# Side-chain changes in a nanobody designed against a STAS domain protein

The target was a STAS domain-containing protein from Streptomyces, possibly a single domain of a longer chain.

Target sequence: MLLVTHRSDRAVVIALRGEVDLESVEPLRLALDREARQGGVPVVLDLSAVGFADTAMINVLLRARPGLGDRLRLAAPSALVMRLLRVLSLDEVFTIRAGRAACLDV

Starting nanobody sequence: EVQLVESGGGLVQPGGSLTLSCAASGFTVSSYLIAWYRQAPGKKRELVAGILPLGETFYMDSVKGRFTISRDNAKNSVYLQMNSLRAEDTAVYYCATRYIDPDDPDPDVVKTLWGQGTLVTVSS

Predicted starting complex, target first:
Amino acid sequence: MLLVTHRSDRAVVIALRGEVDLESVEPLRLALDREARQGGVPVVLDLSAVGFADTAMINVLLRARPGLGDRLRLAAPSALVMRLLRVLSLDEVFTIRAGRAACLDV
Amino acid sequence: EVQLVESGGGLVQPGGSLTLSCAASGFTVSSYLIAWYRQAPGKKRELVAGILPLGETFYMDSVKGRFTISRDNAKNSVYLQMNSLRAEDTAVYYCATRYIDPDDPDPDVVKTLWGQGTLVTVSS
Repeated sequence: MLLVTHRSDRAVVIALRGEVDLESVEPLRLALDREARQGGVPVVLDLSAVGFADTAMINVLLRARPGLGDRLRLAAPSALVMRLLRVLSLDEVFTIRAGRAACLDV
Repeated sequence: EVQLVESGGGLVQPGGSLTLSCAASGFTVSSYLIAWYRQAPGKKRELVAGILPLGETFYMDSVKGRFTISRDNAKNSVYLQMNSLRAEDTAVYYCATRYIDPDDPDPDVVKTLWGQGTLVTVSS
């Protein structure tokens, strides 16, 4: 899994590429921890290049919620990732939008 | 048969506490999301809290810090401990699970199994 962070005065965008599972999730956990400590702008997690994810990613997102709250927004999850979110009712918990720009209009 | 049965609803004063139970039969509660929803009069059913198969929990902002979801695998049951109750918590509470039906040709369809509901009334 590849993780790239882009910072601006309006948002932090964390872009992921590849597969997010138990062996690859740690960089995401650390990145979300850093942003939870800093406060302020929205944190947009761009999932557009994530081909596979499992409950390891879900657990990291849920553990980040107390620190990030409404700042955490999910952009462009695939049909497979959306199905995972829906079967766990997390489509009703997270802010999910079609792209990075839509995540900033919430 | 596969079902969820809620119990523990009742009348309670504001600031009071109540514990709801959700007993499952026909499946193992630790294998699925189990979530609590509620529906107040004239409102649509809304998510309250959930517990995932591996034990991670989540709460909607309206109940965070006041409600606690837990699971007892030996009793095949899930509980919602409700503290510091407010009038706006008055609703019928439902437990639910979600699943993908292997016989459904559309793999994107997620189905919900609902319990019958238990009424919680918070009133002076």

The site comprised two mostly helical stretches of the target, T55 to R65 and R83 to V93, with S89 in a loop. Numbering is sequential along each chain and follows no antibody scheme. All structures and effects on binding were computed, so they are plausible estimates and not measurements.

## Trial 1: V to I at position 110

Binder V110, in CDR3, rested against target R86 and V87. With isoleucine, predicted binding was far weaker than for the starting design, which remained the running best. The variant could not be placed reliably on the target, perhaps because the extra methyl group did not fit.

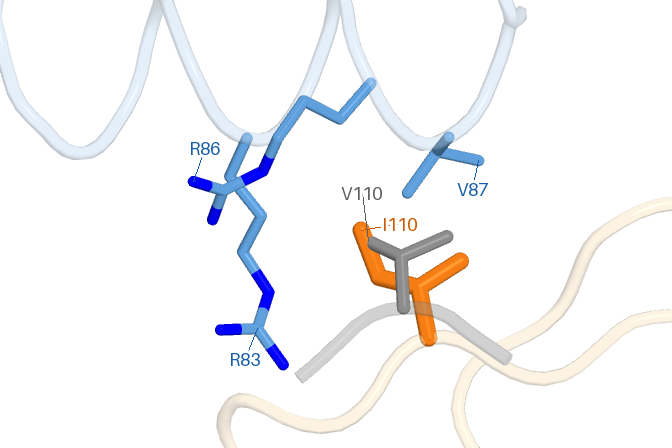
V to I at position 110, with the old side chain gray, the new one orange, and target R83, R86 and V87 blue. Each close-up shows one of several predicted models, with close polar atoms joined by dashes; some don't hold up in repeat predictions, and the text doesn't count them.

## Trial 2: R to Y at position 98

In CDR3, binder R98 formed salt bridges with target D91 and E92, hydrogen-bonded to S89 and the R86 backbone, and lay against V87 and S89. Tyrosine was predicted to destabilize the complex greatly and was discarded. No dependable arrangement emerged, plausibly because a neutral ring cannot replace a positive charge beside acidic residues.

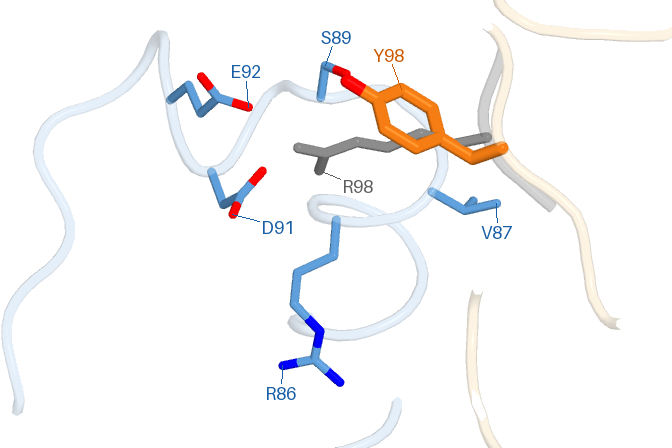
R to Y at position 98, overlaid on the earlier pose, with target R86, V87, S89, D91 and E92.

## Trial 3: L to Y at position 33

Binder L33, in CDR1, contacted target L88 and S89. The tyrosine variant ranked far below the running best. Its placement was uncertain, and the larger ring may have crowded this spot.

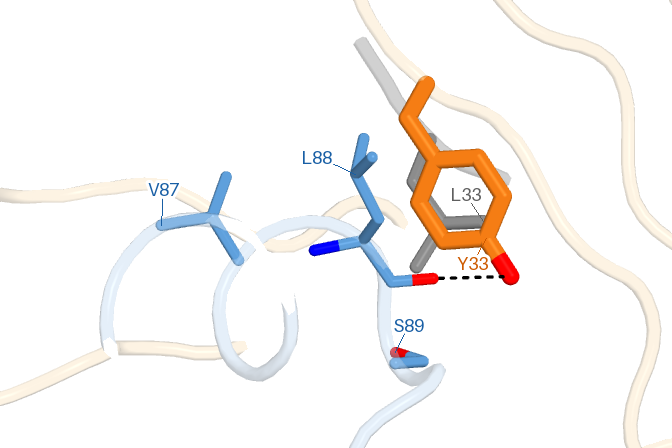
L to Y at position 33, with target V87, L88 and S89.

## Trial 4: F to E at position 58

Binder F58, in CDR2, covered target L62, L90 and V93. The modelled interface deteriorated sharply with glutamate, so phenylalanine stayed. No convincing complex formed, probably because a carboxylate is costly to bury against nonpolar side chains.

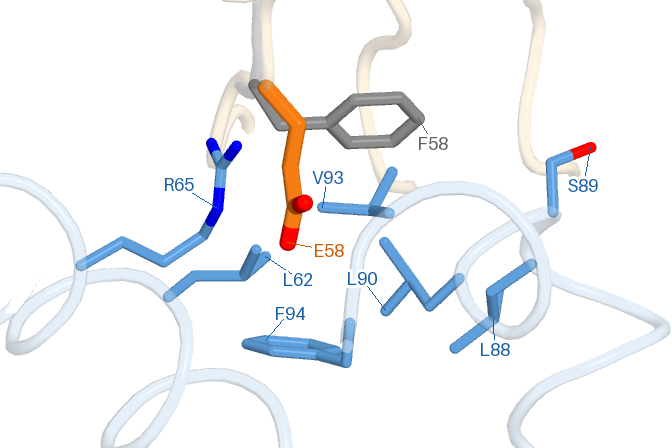
F to E at position 58, overlaid on the earlier pose, near target L62, L90 and V93.

## Trial 5: E to A at position 56

Binder E56, in CDR2, lay against target N59, L62 and R63, forming a salt bridge with R63. The alanine variant was predicted to bind better and became the running best. A56 only grazed target N59 and L62, suggesting that accommodating glutamate had cost more than its salt bridge returned.

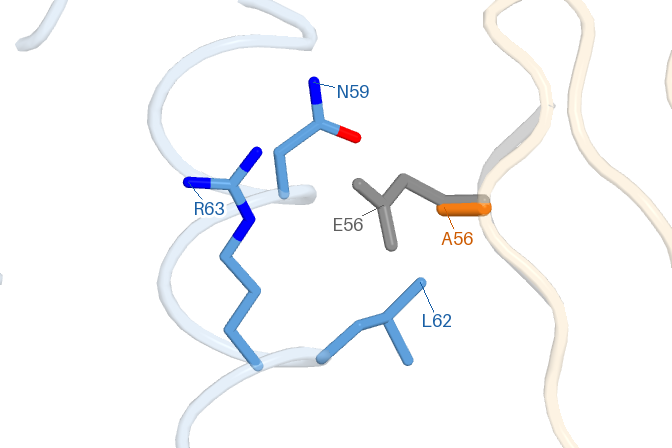
E to A at position 56, with target N59, L62 and R63.

## Trial 6: L to Y at position 54, R to Y at position 98, D to Y at position 108

Binder L54 brushed target T55 and N59, and binder R98 paired with target D91 and E92. Binder D108 made a salt bridge with target R83 and a backbone hydrogen bond to R86. The three tyrosines ranked far lower and were dropped. The binding geometry was unresolved. The change at 98, already damaging in the starting design, may have been sufficient cause.

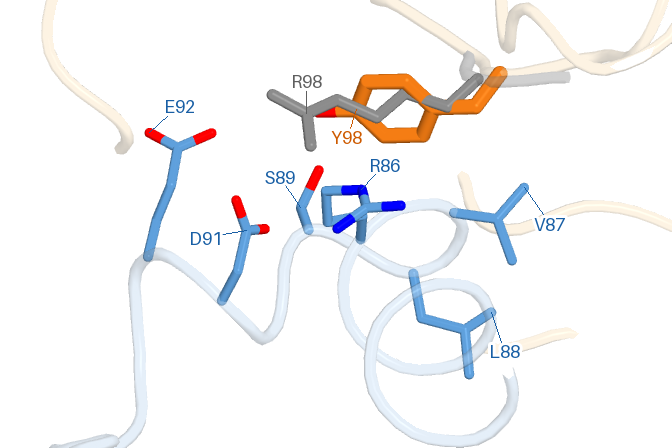
R to Y at position 98, overlaid on the earlier pose, near target R86, S89, D91 and E92.

## Trial 7: L to N at position 33, L to V at position 52, V to P at position 110

Binder L33 touched target L88 and S89, binder L52 in CDR2 met target L62 and L88, and binder V110 met target R86 and V87. Predicted binding was weaker, leaving the running best unchanged.

Binder N33 retained only target L88 and binder V52 only target L62, while P110 kept both partners. Hydrogen bonds from binder Y37 to target E92 and from binder Y59 to target R65 disappeared. These losses apparently outweighed new CDR2 packing against target T55 and N59, though no single change could be blamed.

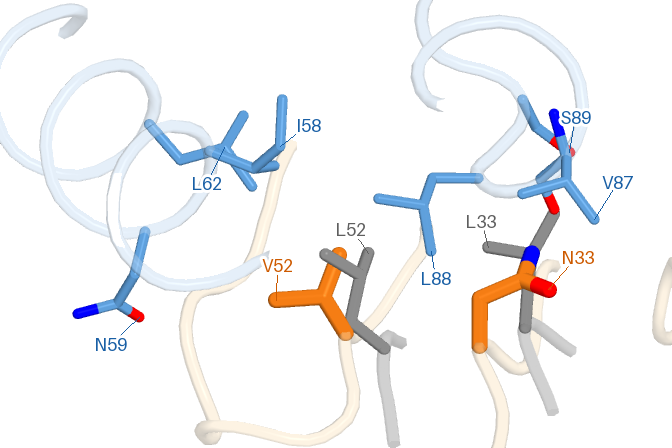
L to N at position 33 and L to V at position 52, near target L62, L88 and S89.

## Trial 8: L to I at position 52, P to E at position 107, V to D at position 110

Binder L52 sat against target L62 and L88. In CDR3, P107 skimmed target R83 and V110 contacted target R86 and V87. The combination was predicted to bind far worse and was set aside. It gave no trustworthy contacts, but adding acids near target arginines evidently did not suffice.

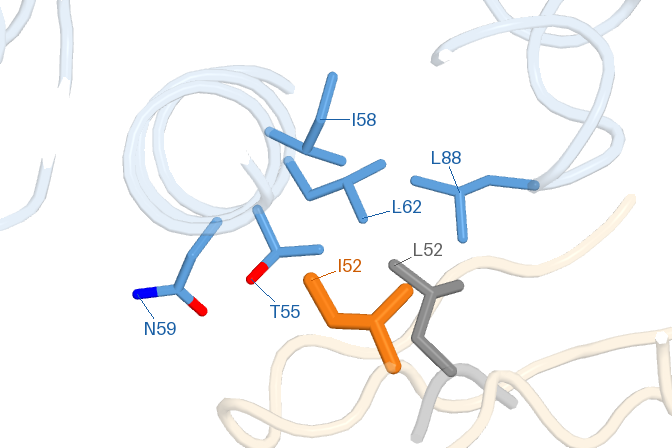
L to I at position 52, with target T55, I58, N59, L62 and L88.

## Trial 9: L to G at position 54, Y to I at position 59, R to K at position 98

In CDR2, L54 lightly touched target T55 and N59, and Y59 made a backbone hydrogen bond to target R65. Binder R98 engaged target R86, V87, S89, D91 and E92. Together the changes were predicted to stabilize the complex, and all were carried forward.

Binder G54 had no steady contact, I59 kept the backbone bond, and framework M60 gained packing against target V93. Binder K98 retained target V87, the S89 hydrogen bond and the E92 salt bridge. Lysine preserved the charge and glycine may have relaxed the loop, but their contributions were not isolated.

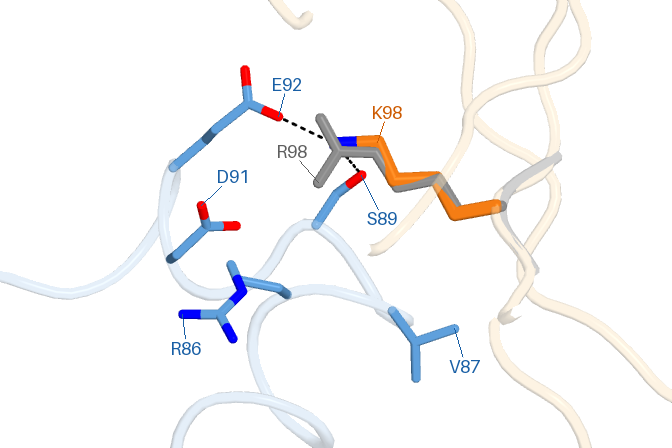
R to K at position 98, with target R86, V87, S89, D91 and E92.

## Trial 10: L to V at position 52

Binder L52 still leaned on target L62 and L88. With valine the modelled interface improved, giving a new running best.

V52 kept both contacts. Binder P53 gained packing against target T55 and a backbone hydrogen bond to N59, and binder G54 gained a backbone bond to target R63, although framework Y37 lost its packing against target E92. The shorter side chain probably let CDR2 settle closer. In trial 7, the accompanying changes or the different background may have masked this benefit.

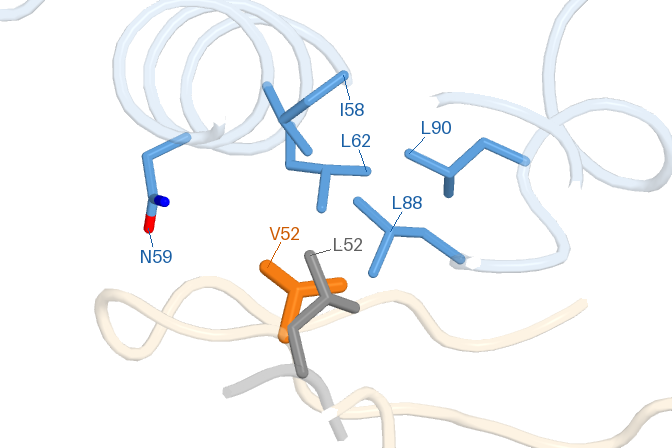
L to V at position 52, with target I58, N59, L62, L88 and L90.

## Trial 11: P to E at position 53

Binder P53 now contacted target T55 and, through its backbone, target N59. Glutamate ranked far lower and was not kept. The complex was poorly defined, possibly because proline's rigidity had shaped the loop.

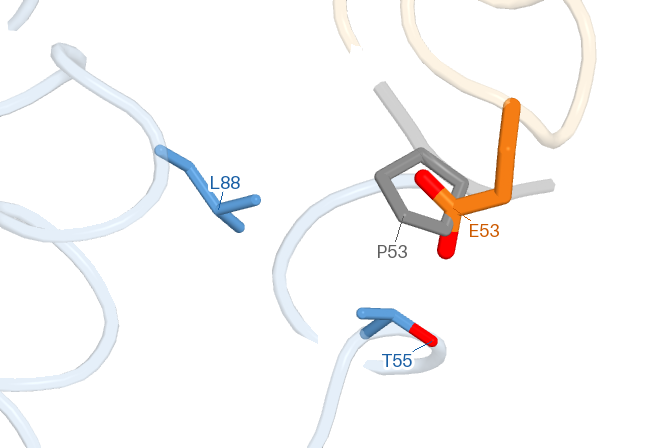
P to E at position 53, with target T55 and L88.

## Trial 12: P to W at position 107

Binder P107 made a backbone hydrogen bond to target R83. The tryptophan variant was predicted to bind worse than the running best. W107 lay against that arginine but lost the bond, apparently a poor exchange.

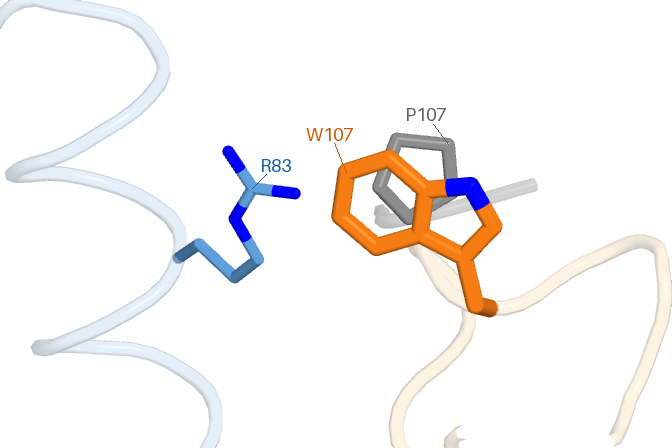
P to W at position 107, with target R83.

## Trial 13: P to I at position 107

The same proline, backbone-bonded to target R83, became isoleucine. Predicted binding was essentially unchanged, and proline stayed. Binder I107 kept the bond and added packing against R83, suggesting that the bond mattered more than side-chain contact.

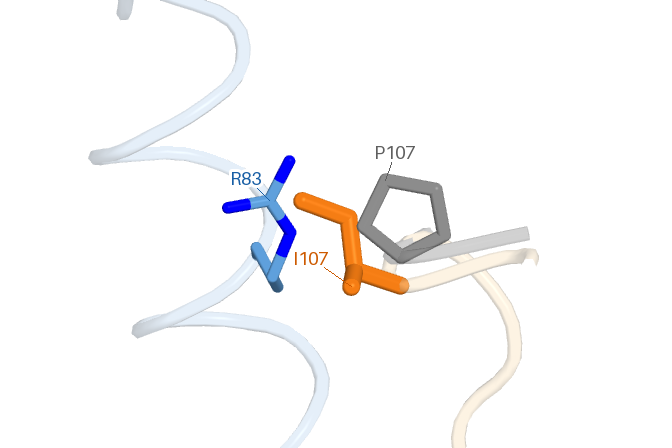
P to I at position 107, with target R83.

## Trial 14: V to W at position 52

Binder V52 nestled against target L62 and L88. Tryptophan was predicted to destabilize the complex severely, so valine remained. No reliable fit was found, consistent with too little room for an indole ring.

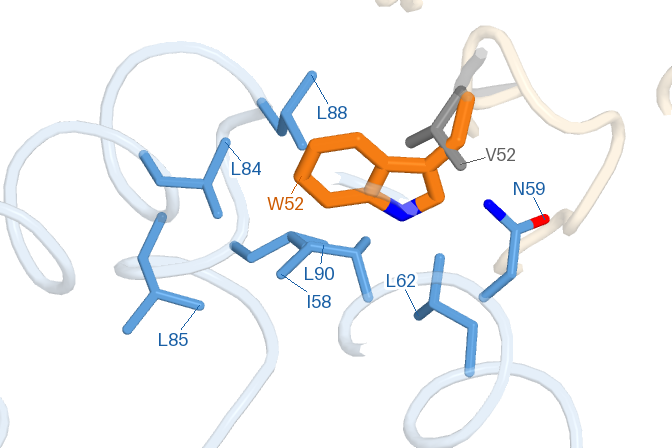
V to W at position 52, overlaid on the earlier pose, near target I58, L62, L88 and L90.

## Trial 15: T to V at position 57, Y to M at position 99, I to D at position 100

Binder T57 (CDR2) and Y99 (CDR3) made glancing contact with target L62 and V87, respectively, while binder I100 rested on target R83. Predicted binding was far weaker, and none of the changes was adopted. The structure was too uncertain for contacts to explain why.

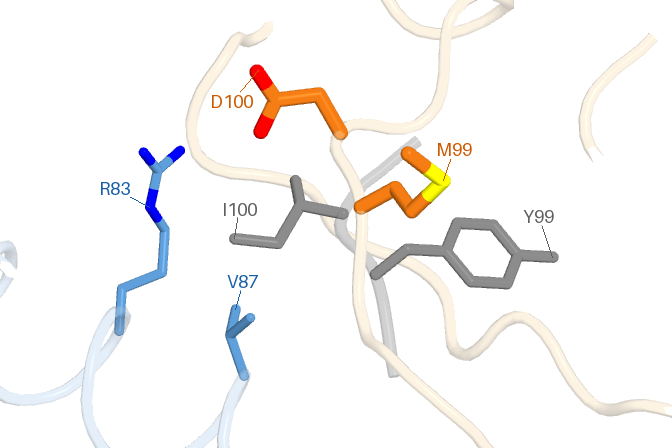
I to D at position 100 and Y to M at position 99, with target R83 and V87.

## Trial 16: A to I at position 56

In the running best, A56 fitted against target N59, L62 and R63, with a backbone hydrogen bond to N59. The modelled interface deteriorated with isoleucine, and alanine was retained.

I56 kept the packing but lost the bond. Binder V52 lost target L88 and binder P53 lost target T55 and N59, although binder Y37 regained packing against target E92. The added bulk likely pushed CDR2 outward.

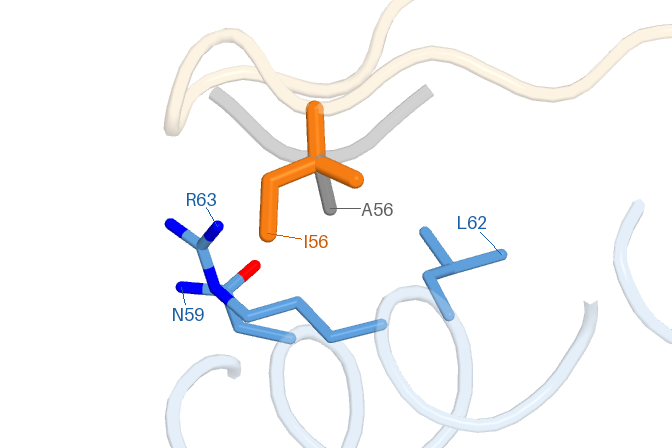
A to I at position 56, with target N59, L62 and R63.

## The final design

The overall best came from trial 10 and ranked far higher than the start, with a confidently predicted interface. It carried L to V at position 52, L to G at position 54, E to A at position 56, Y to I at position 59 and R to K at position 98.

Final sequence: EVQLVESGGGLVQPGGSLTLSCAASGFTVSSYLIAWYRQAPGKKRELVAGIVPGGATFIMDSVKGRFTISRDNAKNSVYLQMNSLRAEDTAVYYCATKYIDPDDPDPDVVKTLWGQGTLVTVSS

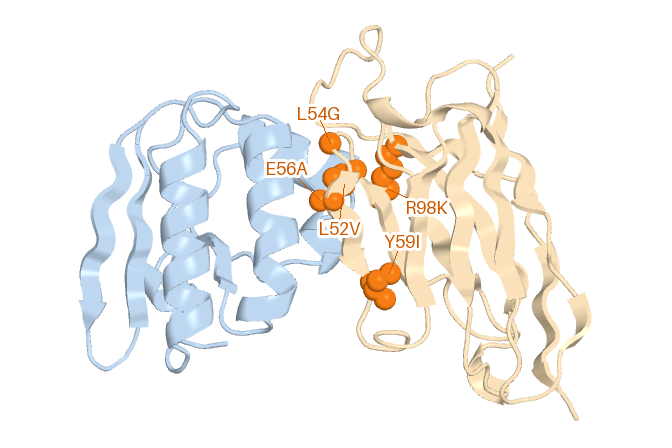
The final complex, with the target pale blue, the binder pale orange and the changed side chains as orange spheres.

## What this target wants from a binder

The predictions favored a compact CDR2, with valine at 52, proline at 53 and alanine at 56, whose backbone could hydrogen-bond to target N59 and R63. They also favored closely fitted nonpolar side chains: binder F58 over target L62, L90 and V93, binder L33 against target L88, and binder V110 against target R86 and V87.

The preferred polar contacts were a positive side chain at binder position 98 and framework Y37, both engaging target S89 and E92, and a backbone bond from binder position 107 to target R83. Binder D108 paired with target R83 and R86, and binder I100 lay against target R83, though neither was tested alone.

The predictions disfavored added bulk at binder positions 33, 52, 56 and 110, glutamate at 53, 56 or 58, tyrosine at 98 and tryptophan at 107.